The target was an endonuclease from Bacteroides.

Target sequence: MKDKDFKRLEHKYKNYRKYSDGKEIAYGYRPDYVLYQEKEYIIFEFESGSSRKTFVGDMIKAAHFLRNERSGILVLVISLTEKVRDIASIAAHLRPYFEWVKNITKLNKIYIIDINAYYNGQRTLEVELPEFLEQVVMID

Starting minibinder sequence: SKEKVKKKVIRLFEKLLKGVEKNPRLARFVRYLIKIFRNAKTDEEQLSVIRSAVNMVKNQLERGKGFTRKEKRRLRKAHKRLERLEKEFKQ

Predicted starting complex, target first:
Amino acid sequence: MKDKDFKRLEHKYKNYRKYSDGKEIAYGYRPDYVLYQEKEYIIFEFESGSSRKTFVGDMIKAAHFLRNERSGILVLVISLTEKVRDIASIAAHLRPYFEWVKNITKLNKIYIIDINAYYNGQRTLEVELPEFLEQVVMID
Amino acid sequence: SKEKVKKKVIRLFEKLLKGVEKNPRLARFVRYLIKIFRNAKTDEEQLSVIRSAVNMVKNQLERGKGFTRKEKRRLRKAHKRLERLEKEFKQ
């Protein structure tokens, strides 16, 4: 799956509306897809062939955006590679950095999910429904 | 050679499904694997699914509850075969 294909998927969380689908939403910040309602944001990043530094970058940018009036959740959707072999290793890498940003921002939670668990070729899982929660590693 | 591996993957999933069909949760899981593999159109997408399936079967073994000893054995066998098929697919 390519980034443009991910941005065209129907991403779902309750009745939240699309805020962006890859456009710049703050200086230098272009997340792949964003849902929102009433200052609550669900930020989606799709990563394929990415390094651990990229995942930290995704988290830091999301945390920086989710300040003041804005709060929300980051959903990392991962295409596994030979270097990034499972989603639990991503969570372990992010956890110490999440502990720093959660105290000074309103990034409340990170979900990490395999793209092939998230999207079956026809539909995506709705964030926080039981089917989705069974597939994620959560950092909170 | 990749076409041969694709046939082996489908046959592996079908054999696994038959081996766990009495457990509705495992049967749903294996049907999901079949569905996502059949929906993958390119070699790259199919490799991605094989790689995900290796981890999803491993997760069932590590986190799953209520599996019989025979069901666990079939999942372990499928996991090992998927790892070999992933390597074959990349060649």
């Amino acid at each position: 799956m390519k980034d443009k294909d991910f941005k065209r998927l129907e991403h779902k969380y309750k009745n939240y509306r699309k805020y962006s689908d890859g456009k710049e939403i703050a200086y230098g910040y272009r997340p792949d897809y964003v849902l929102y309602q009433e200052k609550e944001y669900i930020i989606f990043e799709f990563e394929s062939g990415s390094s651990r530094k990229t995942f930290v970058g995704d988290m830091i940018k999301a945390a920086h955006f989710l300040r003041n009036e804005r709060s929300g959740i980051l959903v990392l959707v991962i295409s596994l590679t030979e270097k990034v072999r499972d989603i639990a290793s991503i969570a372990a890498h992010l956890r110490p950095y999440f502990e720093w940003v959660k105290n000074i921002t309103k990034l409340n939670k990170i979900y990490i999910i395999d793209i092939n668990a998230y999207y079956n070729g026809q539909r995506t899982l709705e964030v926080e429904l039981p089917e989705f929660l069974e597939q994620v590693v959560m950092i909170d | 050679s990749k076409e041969k591996v694709k046939k082996k993957v489908i046959r592996l999933f079908e054999k696994l499904l038959k081996g766990v069909e009495k457990n509705p949760r495992l049967a749903r899981f294996v049907r999901y694997l079949i569905k996502i593999f059949r929906n993958a159109k390119t070699d790259e997408e199919q490799l991605s699914v094989i790689r995900s399936a290796v981890n999803m079967v491993k997760n069932q073994l590590e986190r799953g509850k209520g599996f019989t000893r025979k069901e666990k054995r079939r999942l372990r066998k499928a996991h090992k075969r998927l790892e070999r098929l992933e390597k074959e697919f990349k060649q």

All structures and outcomes here were computed, and none was checked by experiment.

The first step combined Ile36→Phe in binder helix 2 with Met56→Phe in helix 3. Ile36 had rested against target Asn120, and Met56 against target Asn116 and Ala117. The pair scored far below the starting design and was dropped. The binder shifted: Phe36 met target Asn116 and Asn120, Phe56 had no steady partner, and helix 2 lost hydrogen bonds. Added bulk may have displaced that helix, though this step alone could not show which ring mattered.

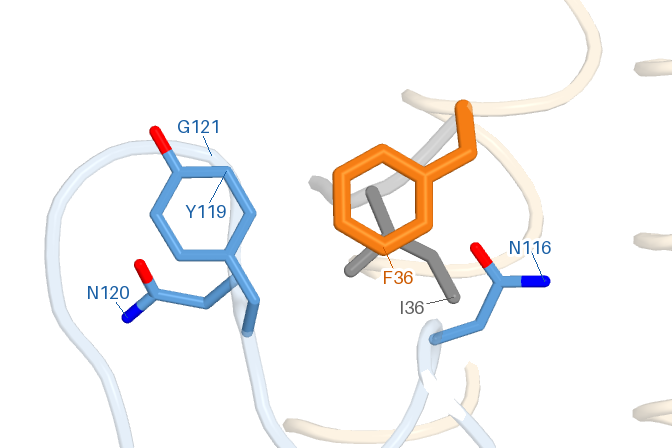
Ile36→Phe near target Asn116 and Asn120, with the old side chain gray, the new one orange and target residues blue. In every panel, a dashed line is a polar contact in that particular model; the text counts only contacts that most of the models share.

Next came Arg81→Glu in helix 4, where the arginine had no lasting contact with the target. The predicted effect was neutral, and the working design stayed as it was. The glutamate found no partner either, which probably explained why reversing the charge mattered so little.

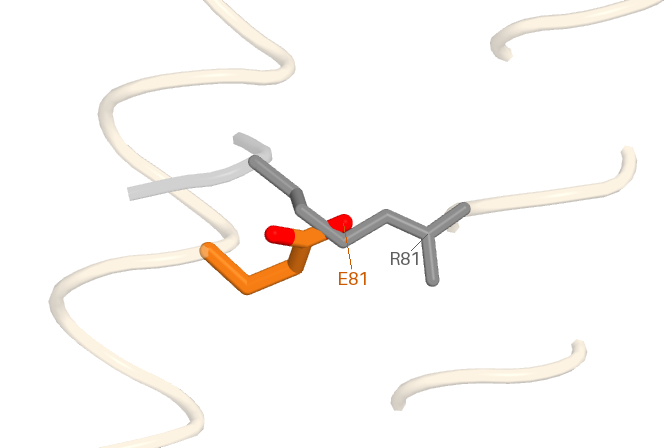
Arg81→Glu, with no target residue close enough to draw.

Tyr32→Arg replaced a helix 2 residue that lay against target Asn120 and hydrogen-bonded to the backbone of Asn116 and Ala117. The mutation was predicted to be harmless but brought no gain and was not kept. Arginine still bonded to the target's Ala117 backbone and also reached Leu125, so one long hydrogen-bond donor apparently could stand in for another.

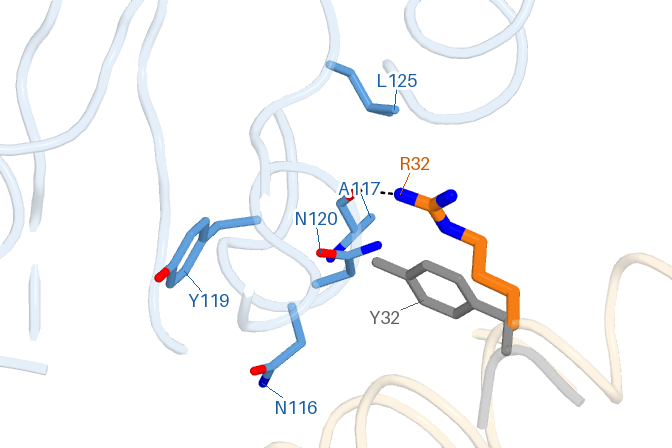
Tyr32→Arg near target Asn116, Ala117, Asn120 and Leu125.

Gln60→Lys added a charge at a helix 3 position with no steady target contact. Predicted affinity was lower, so glutamine stayed. The lysine formed a salt bridge with target Glu134, and binder Arg28 and Arg51 paired with target Glu131 and Glu82. These seemingly attractive contacts did not explain the decline.

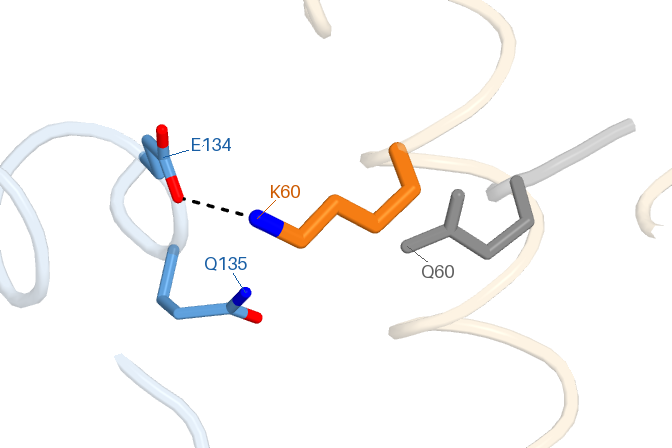
Gln60→Lys near target Glu134 and Gln135.

Val49→Thr and Arg51→His were made together in helix 3. The valine had grazed target Asn116, while the arginine had leaned on target Thr81. The calculation disfavored the pair, and it was discarded. Thr49 remained marginal, and His51 settled against target Leu80 and Arg85, bonding to the latter's backbone. Losing a full positive charge near target Glu82 may have cost something, as may a more polar residue at position 49.

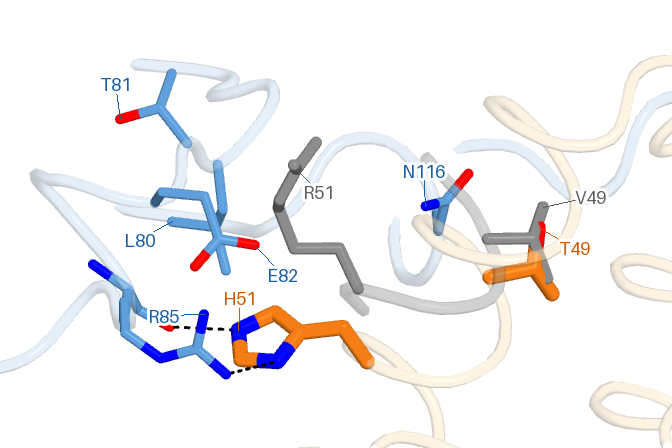
Arg51→His and Val49→Thr near target Leu80, Thr81, Glu82, Arg85 and Asn116.

Phe37→Leu trimmed a helix 2 side chain that did not steadily touch the target. It scored level with the working design and was not adopted. Leucine also stayed out of the interface, presumably serving as an adequate hydrophobic substitute within the binder.

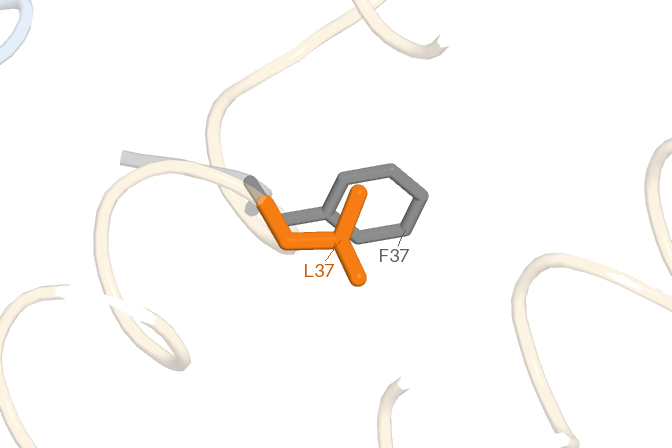
Phe37→Leu, with no target residue within drawing range.

The next step paired Tyr32→Asn with Arg51→Thr, shortening the tyrosine that met target Asn116, Ala117 and Asn120 and the arginine beside target Thr81. The predicted effect was negative, and neither was retained. Asn32 lost steady contact, while Thr51 touched target Leu80. Reduced reach at either position was a plausible cause.

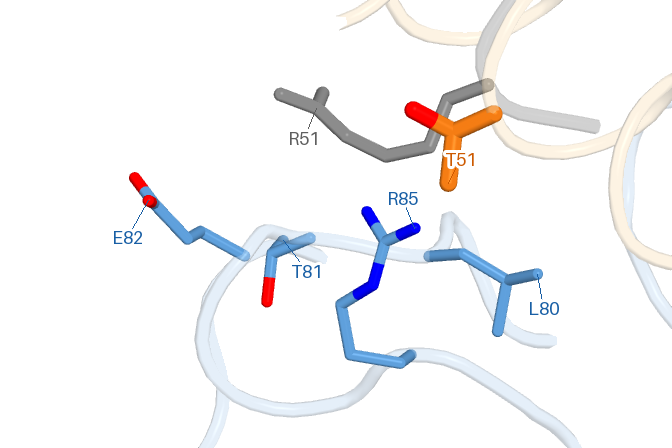
Arg51→Thr near target Leu80, Thr81, Glu82 and Arg85.

Lys35→Arg in helix 2 came with Met56→Leu. The lysine had hydrogen-bonded to target Gln122, and the methionine had lain across target Asn116 and Ala117. Predicted affinity was much lower, and the pair was set aside. Arg35 only brushed target Asn120, and Leu56 scarcely reached target Ala117 and Gln135. Each had given up its predecessor's interactions, so either could have contributed.

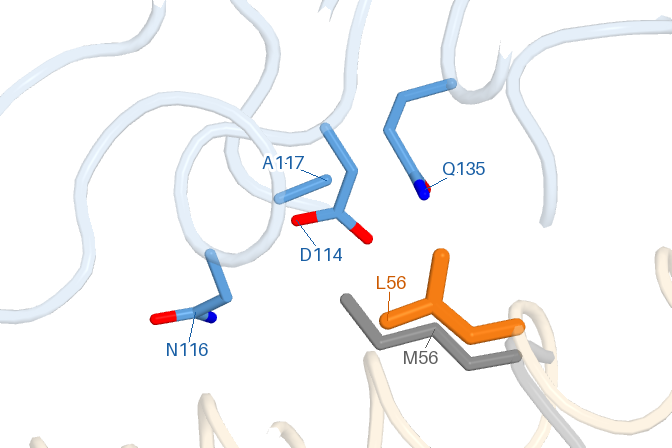
Met56→Leu near target Asn116, Ala117 and Gln135.

Lys35→Gln was then tried with Ser52→Thr, changing the partner of target Gln122 and a helix 3 serine that hydrogen-bonded to target Asp114 and Asn116. This variant scored below the working design and was dropped. Threonine preserved the serine's bonds, but Gln35 merely skimmed target Asn120, and binder Met56 lost contact with target Asn116. The missing Gln122 bond or crowding by threonine's methyl group might have been responsible.

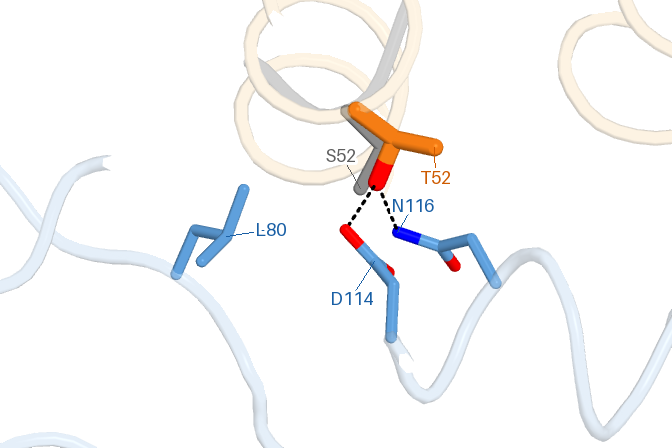
Ser52→Thr near target Leu80, Asp114 and Asn116.

Ile36→Leu and Ser52→Lys altered the isoleucine against target Asn120 and the serine bonded to target Asp114 and Asn116. Together they were predicted to be very harmful and were rejected. The binder could no longer be placed reliably, so no new contacts could be read. A long lysine may not have fitted where serine had, although its effect was not separated from the leucine's.

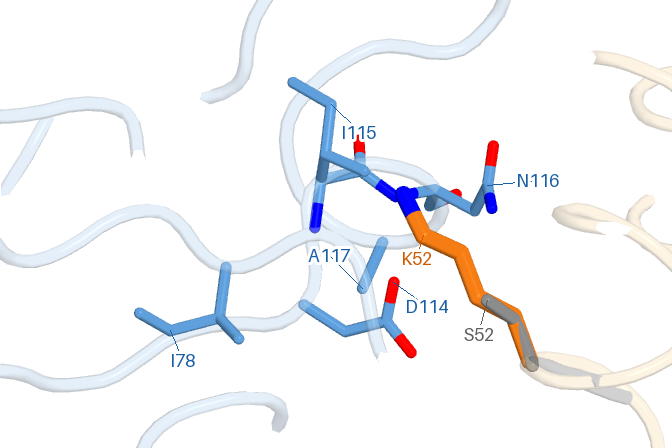
Ser52→Lys laid onto the earlier design's pose, near target Asp114, Ile115 and Asn116.

Met56→Phe was next made alone, again replacing the side chain that covered target Asn116 and Ala117. Predicted affinity was much higher, and this became the working design. The ring lay against target Gln135, and the binder shifted: its Asn23 hydrogen-bonded to target Glu134, and its Arg25 met target Pro130 and Glu131. Binder Tyr32, Lys35 and Ile36 gave up some earlier contacts. The ring seemed to favor a new seating against the target helix carrying Glu134. In hindsight, the first step's loss pointed to Phe36, at least in combination with Phe56.

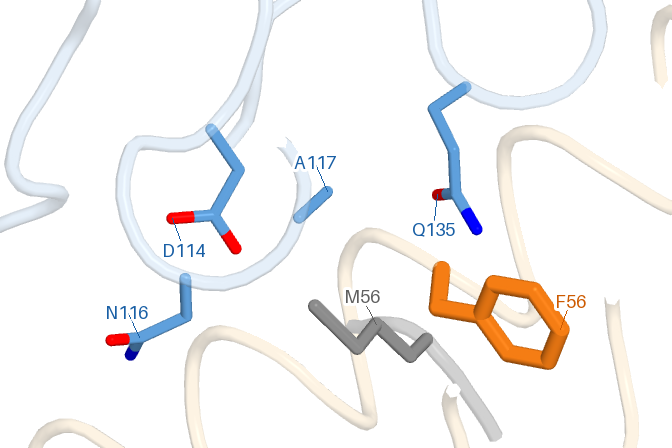
Met56→Phe near target Asn116, Ala117 and Gln135.

Ser48→Asn and Gln60→Lys followed, both in helix 3. In the shifted pose, the serine lightly touched target Asn116, and the glutamine bonded to the backbone of target Glu134. The pair was predicted to be helpful, and both were carried forward. Asn48 hydrogen-bonded to target Asn116 and the backbone of Leu80. Lys60 kept the Glu134 backbone bond, while Phe56 lost its contact with target Gln135. The longer amide's bridging role was a plausible source of the gain, but neither mutation was tested alone in this pose.

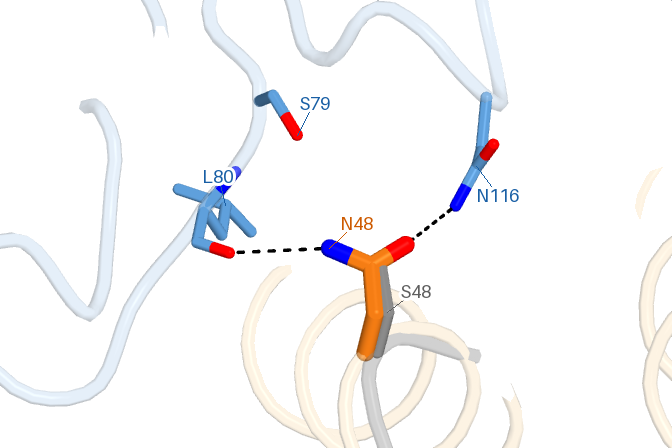
Ser48→Asn near target Ser79, Leu80 and Asn116.

Asn55→His changed a helix 3 residue that sat against target Leu80 and Asp86 and bonded to the backbone of Ile87. The calculation strongly disfavored it, so asparagine remained. Histidine touched the same residues without making the hydrogen bond, and binder Lys58 no longer rested on target Asp86. The ring probably could not reproduce the amide's bonding geometry.

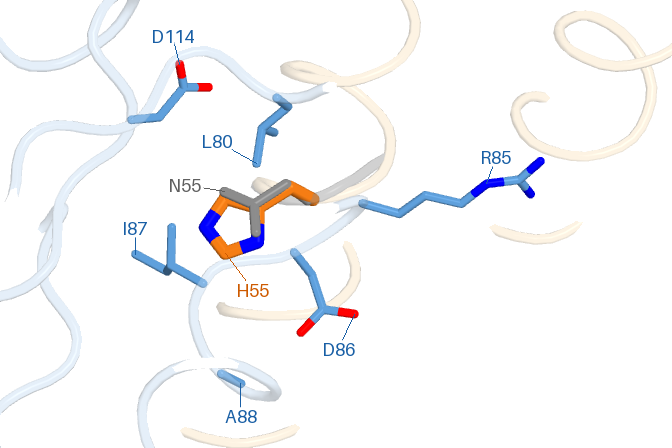
Asn55→His near target Leu80, Asp86 and Ile87.

Lys90→Asn removed a helix 4 charge that formed a salt bridge with target Glu82 but also lay near the positive target Arg85. The predicted effect was strongly negative, and lysine was kept. No dependable pose emerged, suggesting that the salt bridge had been worth more than any relief from repulsion.

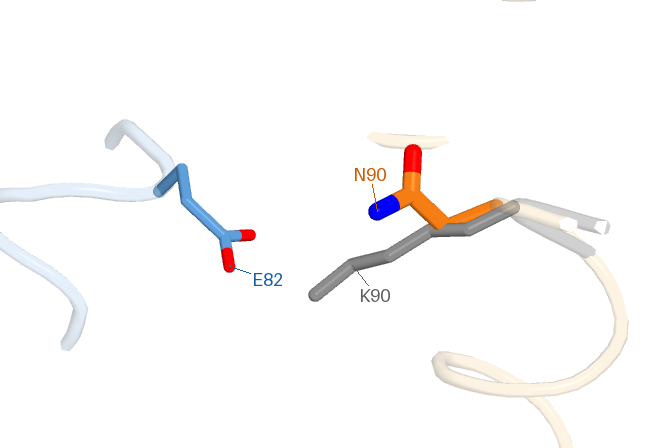
Lys90→Asn laid onto the earlier design's pose, near target Glu82.

Arg51→Ser shortened a binder side chain that by now ran along target Leu80, Thr81 and Glu82 and formed a salt bridge with the glutamate. It scored far below the working design and was discarded. The binder's placement became uncertain. Serine offered neither arginine's reach nor its charge, a likely reason that also fitted the earlier pairs containing histidine or threonine here.

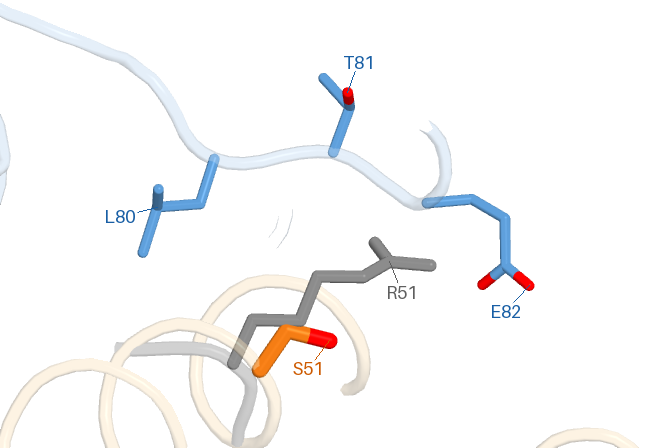
Arg51→Ser laid onto the earlier design's pose, near target Leu80, Thr81 and Glu82.

Leu12→Ala changed a helix 1 residue with no steady target partner. Predicted affinity was far lower, so leucine stayed. The calculation gave no trustworthy arrangement of the complex, and interface contacts could not explain why. The leucine may have supported the binder's hydrophobic core, holding the contacting helices in place.

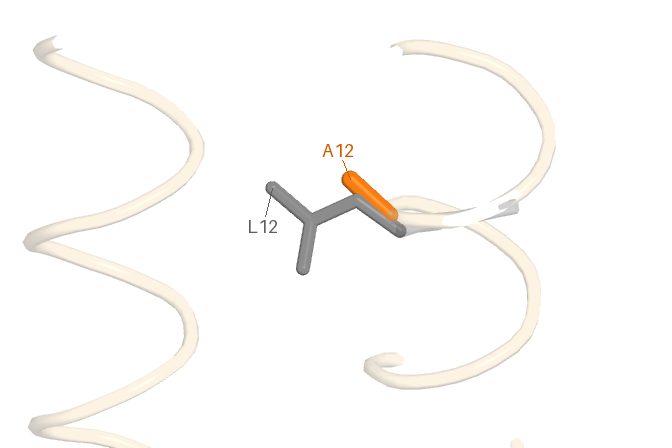
Leu12→Ala laid onto the earlier design's pose, with no target residue near enough to draw.

Tyr32→His was combined with the reversion Asn48→Ser. The tyrosine had rested on target Asn120, and the asparagine had linked target Leu80 and Asn116. The pair was predicted to be harmful and was not kept. His32 gained hydrogen bonds to the backbone of target Asn116 and Asn120, but Ser48 lost the bond to target Leu80, and binder Asn23 lost its bond to target Glu134. This was consistent with a useful Asn48 bridge, without proving it.

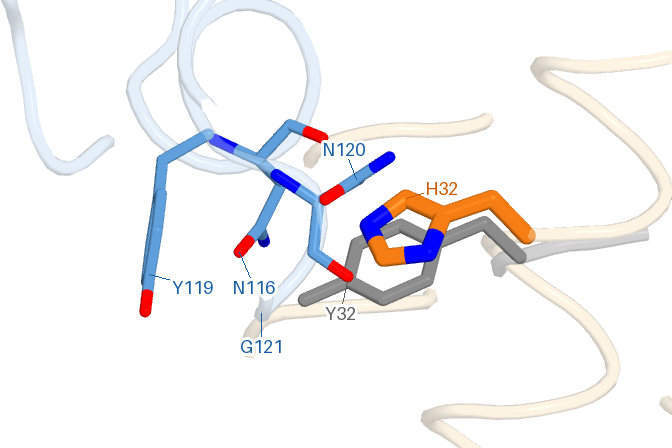
Tyr32→His near target Asn116, Tyr119 and Asn120.

The best design overall carried Ser48→Asn, Met56→Phe and Gln60→Lys. It scored far above the start, with a confidently predicted interface.

Final sequence: SKEKVKKKVIRLFEKLLKGVEKNPRLARFVRYLIKIFRNAKTDEEQLNVIRSAVNFVKNKLERGKGFTRKEKRRLRKAHKRLERLEKEFKQ

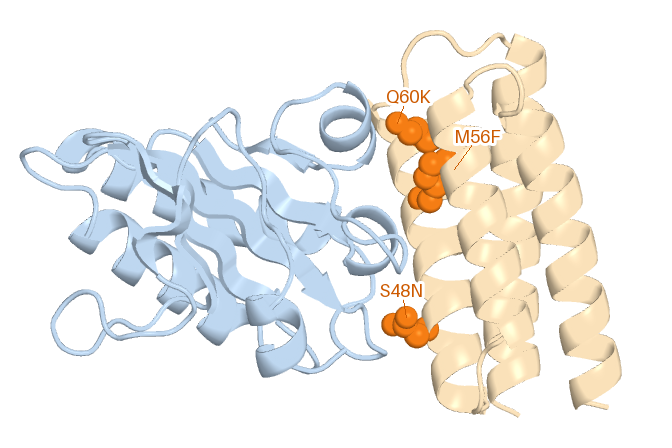
The whole final complex, with the target pale blue, the binder pale orange and side chains that differ from the start as orange spheres.

Against this target, the predictions favored compact hydrogen-bonding side chains along binder helix 3: Asn48 for target Leu80 and Asn116, Ser52 for target Asp114 and Asn116, and Asn55 for the backbone of target Ile87. They favored long, positive side chains at binder positions 51 and 90, facing target Glu82. Phenylalanine at binder position 56 gave the clearest predicted gain, apparently through a pose that brought binder Asn23 and Arg25 against the target helix around Glu131 and Glu134. Binder position 32 accepted tyrosine or, in the starting pose, arginine, while Lys60 was favored only in the company of Phe56 and Asn48.

The calculation argued against shortening binder Arg51 or Lys90 to small neutral residues, putting histidine at position 55, or trimming Leu12, even though it lay outside the interface. It also disfavored Phe36 alongside Phe56 and, less certainly, a long side chain at position 52. Extra salt bridges alone did not ensure higher predicted affinity.